Q: The target is a putative phage cell wall peptidase of the NlpC/P60 family, from Paracoccaceae: MSADPAIVIAAARAWLGTPYHDQASTIGAGCDCLGLARGVWRQIVGHEPTEIPPYGRGWGEIGQREVLAEGARQWMIQIDPLEAGPGSVVLFRMRENGIAKHVGILTGPDSFIHSYERLGVIEQPLTTAWQRRIAFAFLYPNPES

The starting design is a 77-residue minibinder: MSDSEIDEEVREGLKIARKIMKIAKKKGKVTPMIKITYEIFMEIAEALLGNEKTLDKLDQLTNVLAILYALAYPFLN

Predicted structure:
Amino acid sequence: MSADPAIVIAAARAWLGTPYHDQASTIGAGCDCLGLARGVWRQIVGHEPTEIPPYGRGWGEIGQREVLAEGARQWMIQIDPLEAGPGSVVLFRMRENGIAKHVGILTGPDSFIHSYERLGVIEQPLTTAWQRRIAFAFLYPNPES
Amino acid sequence: MSDSEIDEEVREGLKIARKIMKIAKKKGKVTPMIKITYEIFMEIAEALLGNEKTLDKLDQLTNVLAILYALAYPFLN
Repeated sequence: MSADPAIVIAAARAWLGTPYHDQASTIGAGCDCLGLARGVWRQIVGHEPTEIPPYGRGWGEIGQREVLAEGARQWMIQIDPLEAGPGSVVLFRMRENGIAKHVGILTGPDSFIHSYERLGVIEQPLTTAWQRRIAFAFLYPNPES
Repeated sequence: MSDSEIDEEVREGLKIARKIMKIAKKKGKVTPMIKITYEIFMEIAEALLGNEKTLDKLDQLTNVLAILYALAYPFLN
């Protein structure tokens, strides 16, 4: 049903060092946080289901709606964030009253990979501060279910 | 959130970031990523103490500090 976590993690780690570029998703050339997850999708699953609109055009700010989680739910397998393990895509809520719009991929029991502005794609420990911010979690589907 | 509340959070963040860098320097653990993350933190902090007191900028400060802390976590004690 879901893609092999080891394959997801290997695909994500191939992006390490990709520079940050808003609304981009090109390995080695640039990606934002969603662009990393989209790139892994293309490697594991195939063509993306729809074109993603630019982030800075009011998405996620209108009516406090969780547009990113809603989109992910349509195409990915939603799981309990407390049960998210290696290979899971996680959405972080970076402000208590905000929308969960920062994306990472768990690479170990205590580590994750994400693309962050000015840092690019990095892998870091999943410290308590980051663990607490996980609001939603998803699995990549298997290309053949 | 008031300007003075923002200033207080920035000053608390500065104490944490500077302590991390002091420990990293003492232990010989200042990696390029730690150095770059610290520099980004300091730029955001300067903007917040100056003319860019916005909640968006404060969120950026908080996130970058959390990254710096995570990168240093293995050697903080």

How does it sit?

A: It presents two helices. On helix 2, M33 and I40 lie against target L119, and E43 forms a salt bridge with target R118. On helix 3, D59 pairs with target R95, N63 meets M94, and V64, A66 and I67 together cover target Y116 and W130. Y73 rests on target T127. Every residue numbered above 77 belongs to the target. All structures here are computed, and outcomes come from predicted interface scores, not measured affinities.

Q: What happens with D59Q and Y73F?

A: This mutant scores above the start and becomes the current lead. Q59 trades the salt bridge with target R95 for a hydrogen bond to the M94 backbone. F73 rests on target T127 as the tyrosine did, so that contact needs no hydroxyl. Either substitution could account for the gain.

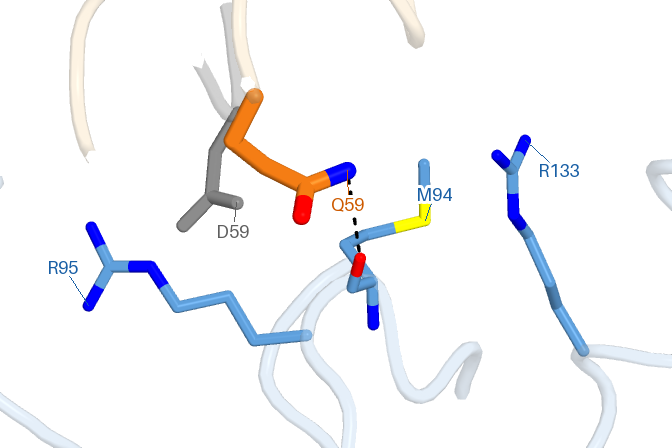
D59Q beside target M94, R95 and R133, with the old side chain gray, the new one orange and target residues blue. Dashes in these pictures mark polar contacts in a single prediction; the text goes by what most predictions agree on, which may be fewer bonds.

Q: And Q59D with N63H and A66L?

A: The combination is predicted to improve binding greatly, and takes over as the current lead. D59 regains its salt bridge. H63 gives up asparagine's hydrogen bond to target Y116, but its ring reaches H102 and W130 as well as M94 and Y116. L66 keeps the backbone hydrogen bond to target W130 and extends to R133. Fuller packing around W130 plausibly helps, though no substitution is isolated.

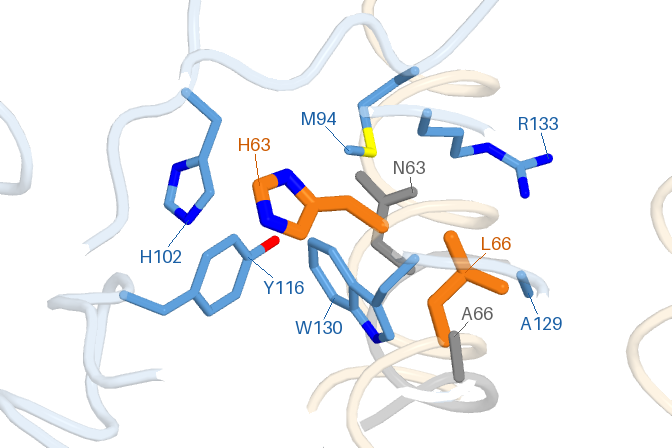
N63H and A66L among target M94, H102, Y116, W130 and R133.

Q: How do T37S and I67Y fare?

A: They score far below the current lead, and the binder docks differently. On helix 2, T37 only grazed target L119, and S37 has no stable contact. I67 nestled among target H114, Y116, L119 and W130, whereas Y67 retains just Y116 and L119. The ring may fit poorly there, but T37S could contribute.

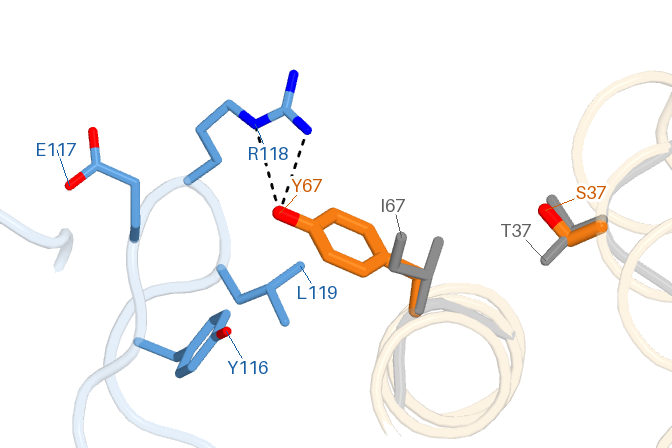
I67Y and T37S near target Y116, R118 and L119.

Q: What about S4A?

A: It scores about level with the current lead and is not kept. Position 4 is on helix 1, where neither side chain makes lasting contact with the target.

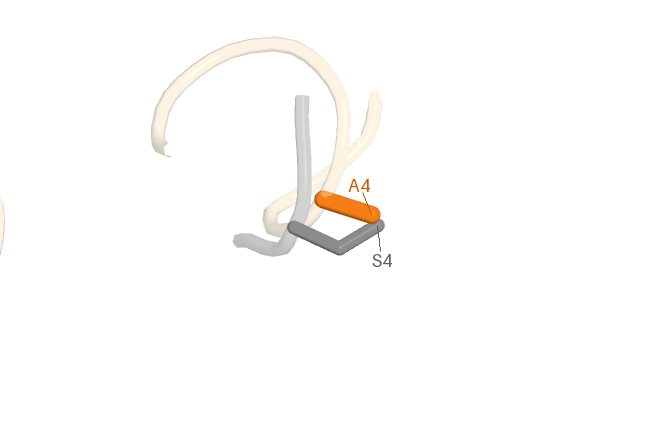
S4A, with no target residue close enough to draw.

Q: What does A70D do?

A: It is predicted to impair binding severely. A70, on helix 3, lightly touched target Q124, P125, T127 and W130. Aspartate hydrogen-bonds to Q124 and W130, but binder L66 loses its backbone bond to W130, and Y69 and F73 leave T127. The extra bulk and charge apparently disrupt a close fit.

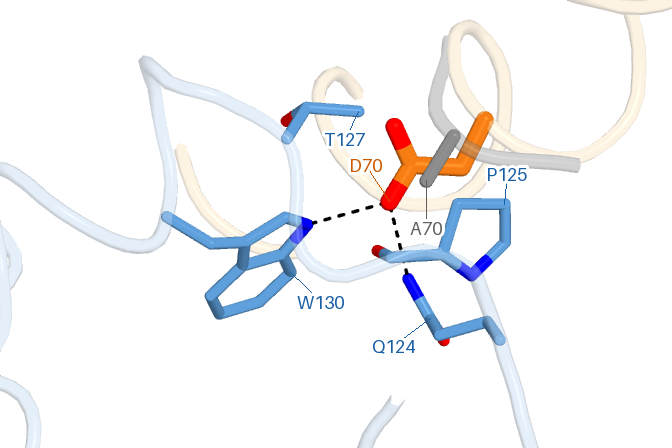
A70D beside target Q124, P125, T127 and W130.

Q: And E43D, V64F and A70V together?

A: The mutant falls far below the current lead. It has no reliably predicted placement, so its contacts are unknown. A shorter acid might miss target R118, phenylalanine might crowd Y116, and valine might be too large at position 70; these possibilities cannot be separated.

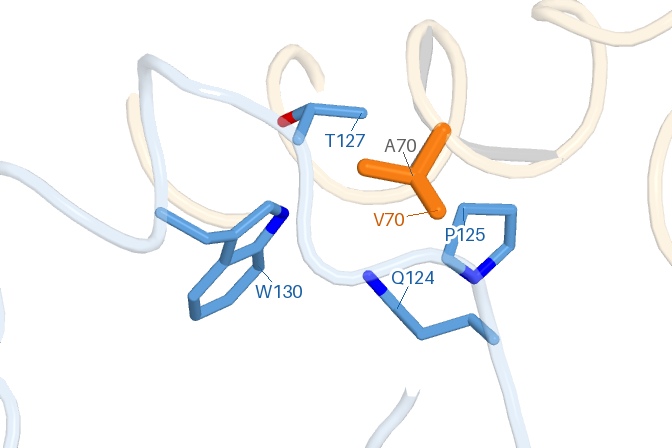
A70V in an overlay with target Q124, P125, T127 and W130.

Q: How does L66Q compare?

A: Predicted binding is much weaker. Glutamine hydrogen-bonds to target R133 and touches A129 and W130, but the backbone bond to W130 disappears, and binder H63 loses its packing against H102 and W130. Leucine's nonpolar surface seems to suit this patch better than an amide.

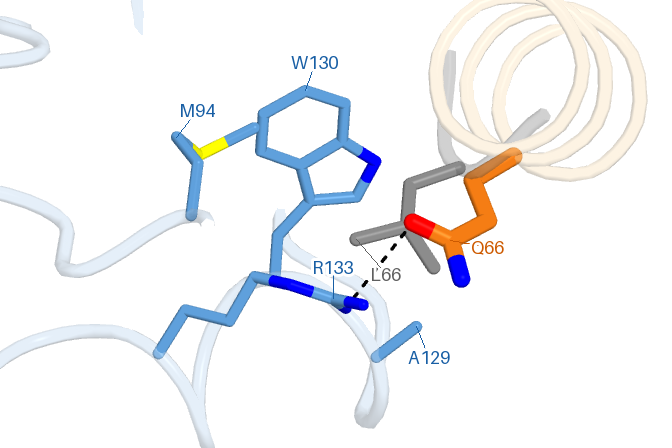
L66Q near target M94, A129, W130 and R133.

Q: What comes of I40V, T62E and L71Y?

A: The score is essentially unchanged, and none is carried forward. V40 keeps target R118 but loses L119, while E62 gives up threonine's faint contacts with M94 and R133. Y71 reaches further than leucine, lying against target Q124 and P125 and hydrogen-bonding to the E123 backbone. Binder Y69 and F73 leave T127, so gains and losses may cancel.

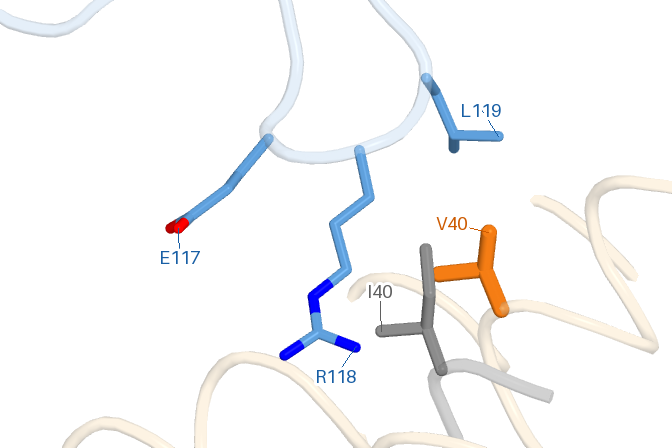
I40V beside target E117, R118 and L119.

Q: And L71A alone?

A: It is predicted to improve binding and becomes the current lead. Both side chains on helix 3 merely brush target Q124. Nearby, binder L66 gains M94 and A129, and I67 gains a backbone hydrogen bond to Q124, while M33 and I40 lose L119. The benefit may come indirectly, from how helix 3 settles.

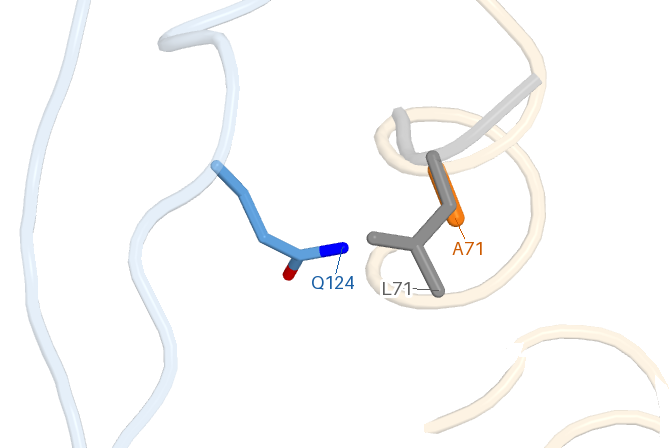
L71A next to target Q124.

Q: What about L55Y, D59W and I67H?

A: This mutant scores far below the current lead and binds in another arrangement in the model. Y55 keeps target R95 and adds E96 and R133. W59 meets M94 and W130 but cannot form aspartate's salt bridge with R95. H67 holds only L119, losing H114, Y116 and W130. Losing the charge pair or the central isoleucine could each matter.

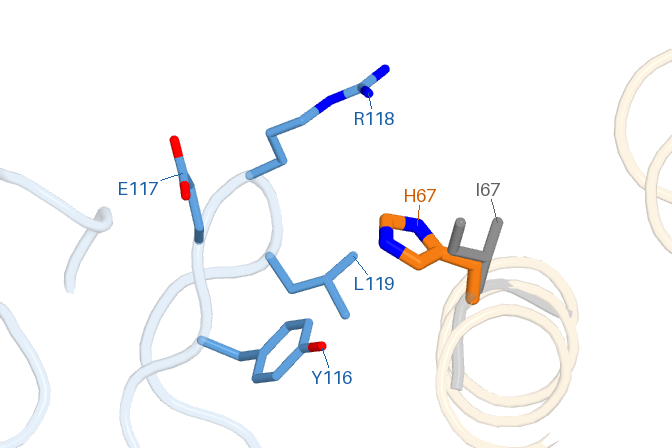
I67H near target Y116, E117, R118 and L119.

Q: How do M33V and L66V do?

A: A large loss in binding is predicted, with the binder repositioned. M33 reached target I122 and Q124; the shorter valine has no steady partner. V66 touches Y116 and W130, giving up leucine's M94, A129, R133 and backbone hydrogen bond. Both substitutions shorten a nonpolar side chain, and either may be responsible.

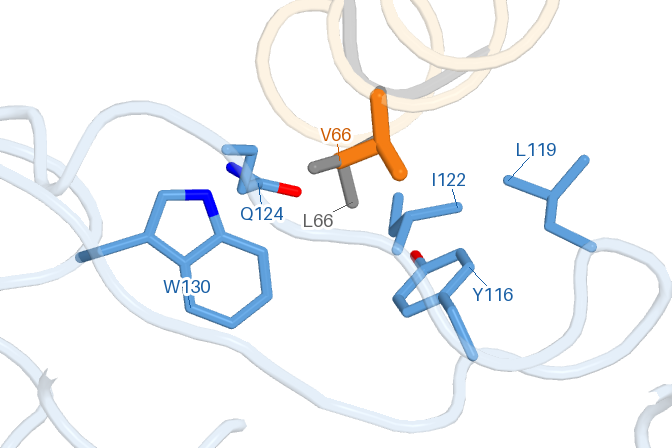
L66V with target Y116, L119, I122, Q124 and W130.

Q: And L66Y?

A: It scores far below the current lead. Tyrosine keeps all of leucine's partners and adds a hydrogen bond to target R133, so its own contacts do not explain the drop. Elsewhere, binder H63 loses its hydrogen bond to H102 and D56 its salt bridge with K101, suggesting that the ring disturbs neighboring interactions.

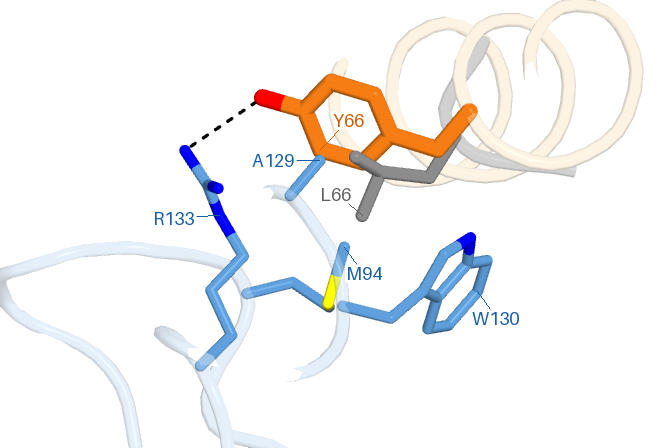
L66Y among target M94, A129, W130 and R133.

Q: What does A71M change?

A: It scores on a par with the current lead, so alanine stays. Methionine skims target L119, I122 and Q124, and binder M33 and I40 regain L119. Since a long side chain is tolerated, small size alone cannot explain alanine's advantage over leucine.

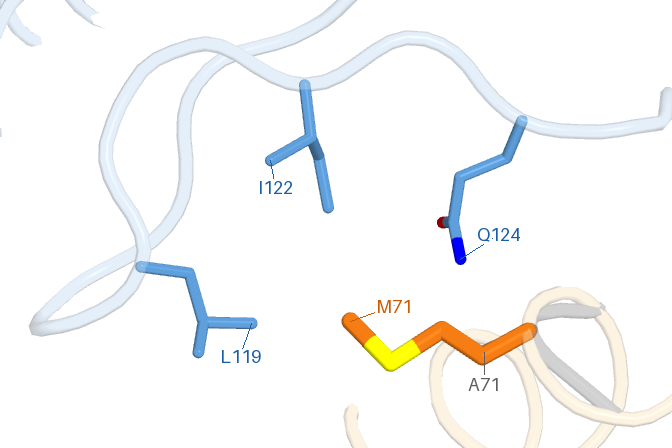
A71M near target L119, I122 and Q124.

Q: What happens with T37H and L66I?

A: Together they are predicted to impair binding sharply, and the binder shifts. H37 loses threonine's light touch on target L119. I66 leaves the W130 patch for Y116, L119, I122 and Q124, while binder D56 loses its salt bridge with K101 and D59 its packing on R95. Isoleucine, like valine, branches next to the backbone and may fit poorly, though T37H clouds that inference.

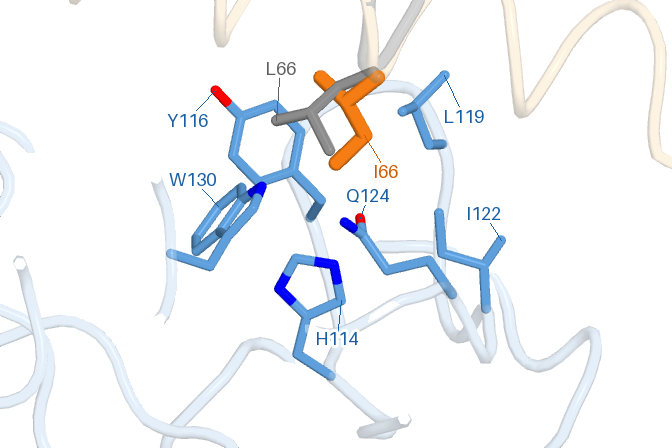
L66I with target H114, Y116, L119, I122, Q124 and W130.

Q: And M33L with A70T?

A: The pair scores below the current lead. L33 contacts target L119 in place of I122 and Q124. T70 adds packing on P125 and W130 and a hydrogen bond to W130, but binder L66 loses its own backbone bond to that residue. The same exchange accompanies A70D, which points toward position 70 without ruling out M33L.

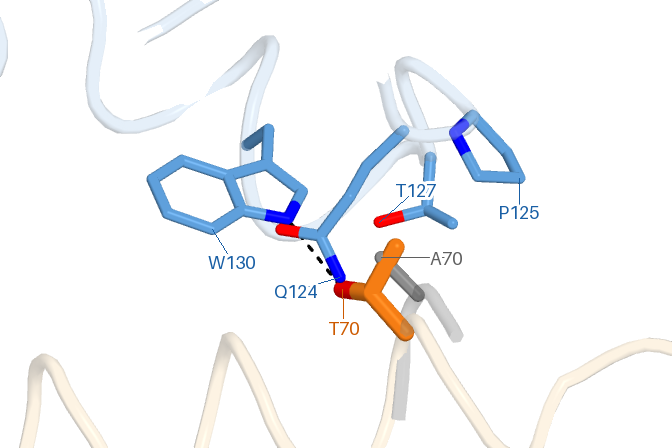
A70T beside target Q124, P125, T127 and W130.

Q: How does A70Q fare?

A: Its score drops far below the current lead's. Alanine sat against target Q124, whereas the glutamine mutant cannot be placed with confidence. Glutamine is neutral, so size or polarity, more than charge alone, probably limits this position.

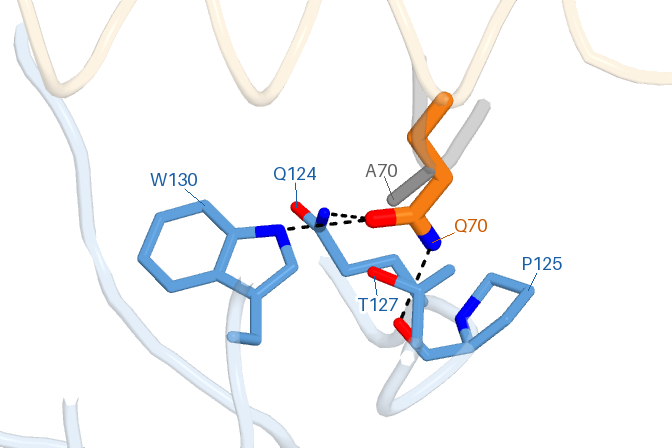
A70Q near target Q124, P125, T127 and W130.

Q: What about H63F and A70F?

A: Binding is predicted to be far weaker, and no dependable arrangement emerges. Phenylalanine cannot make the hydrogen bond from H63 to target H102, and it is much bulkier than A70. Because enlarging position 70 is costly by itself, this says little about H63F.

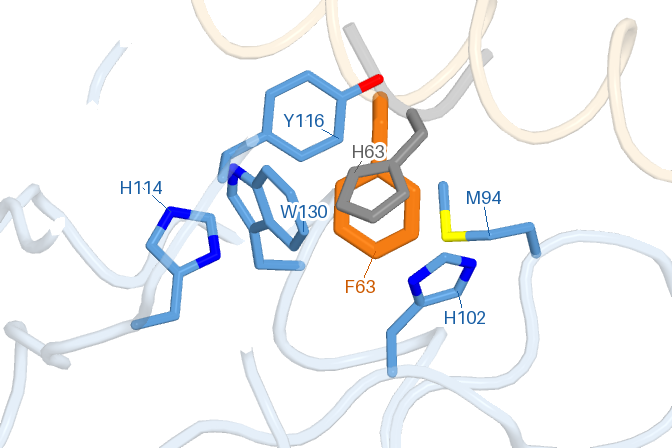
H63F among target M94, H102, H114, Y116 and W130.

Q: And I36Y with A70Q?

A: This mutant also lands far below the current lead, with its placement uncertain. I36, on helix 2, lay against target L119. A70Q alone produces the same outcome, so the effect of tyrosine remains unknown.

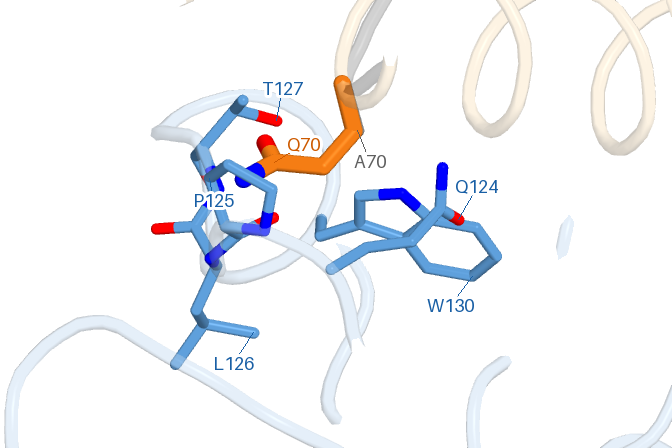
A70Q in an overlay with target Q124, P125, L126, T127 and W130.

Q: Which design is best overall?

A: The one carrying N63H, A66L, L71A and Y73F, with D59 restored. It scores far above the start, and its interface is predicted with confidence: MSDSEIDEEVREGLKIARKIMKIAKKKGKVTPMIKITYEIFMEIAEALLGNEKTLDKLDQLTHVLLILYAAAFPFLN

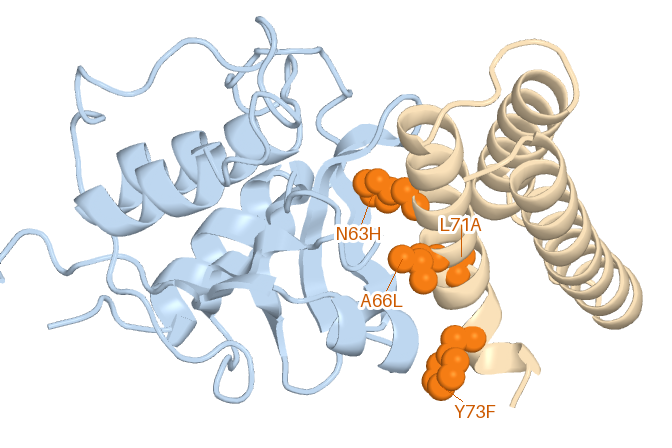
The final complex, with the target pale blue, the binder pale orange and side chains that differ from the start as orange spheres.

Q: What does this target want from a binder?

A: The predictions favor a closely fitted helix 3. Leucine at 66, against target M94, A129, W130 and R133, has the clearest support, outscoring both glutamine and tyrosine. Position 70 favors alanine, as every mutant with something larger there scores lower. Histidine at 63, hydrogen-bonded to target H102, and isoleucine at 67, among H114, Y116, L119 and W130, complete the center, although neither is tested alone.

Around that center, the favored model pairs binder acids E43, D56 and D59 with target R118, K101 and R95. Nonpolar M33, I36 and I40 cover the target stretch from R118 to Q124, and Y69 and F73 rest on T127. Position 71 takes alanine or methionine.

The predictions argue against bulk at 70, polar or aromatic replacements at 66 and, less certainly, rings at 67 or valine and isoleucine at 66. New hydrogen bonds at 66 or 70 do not compensate for disturbing the surrounding fit.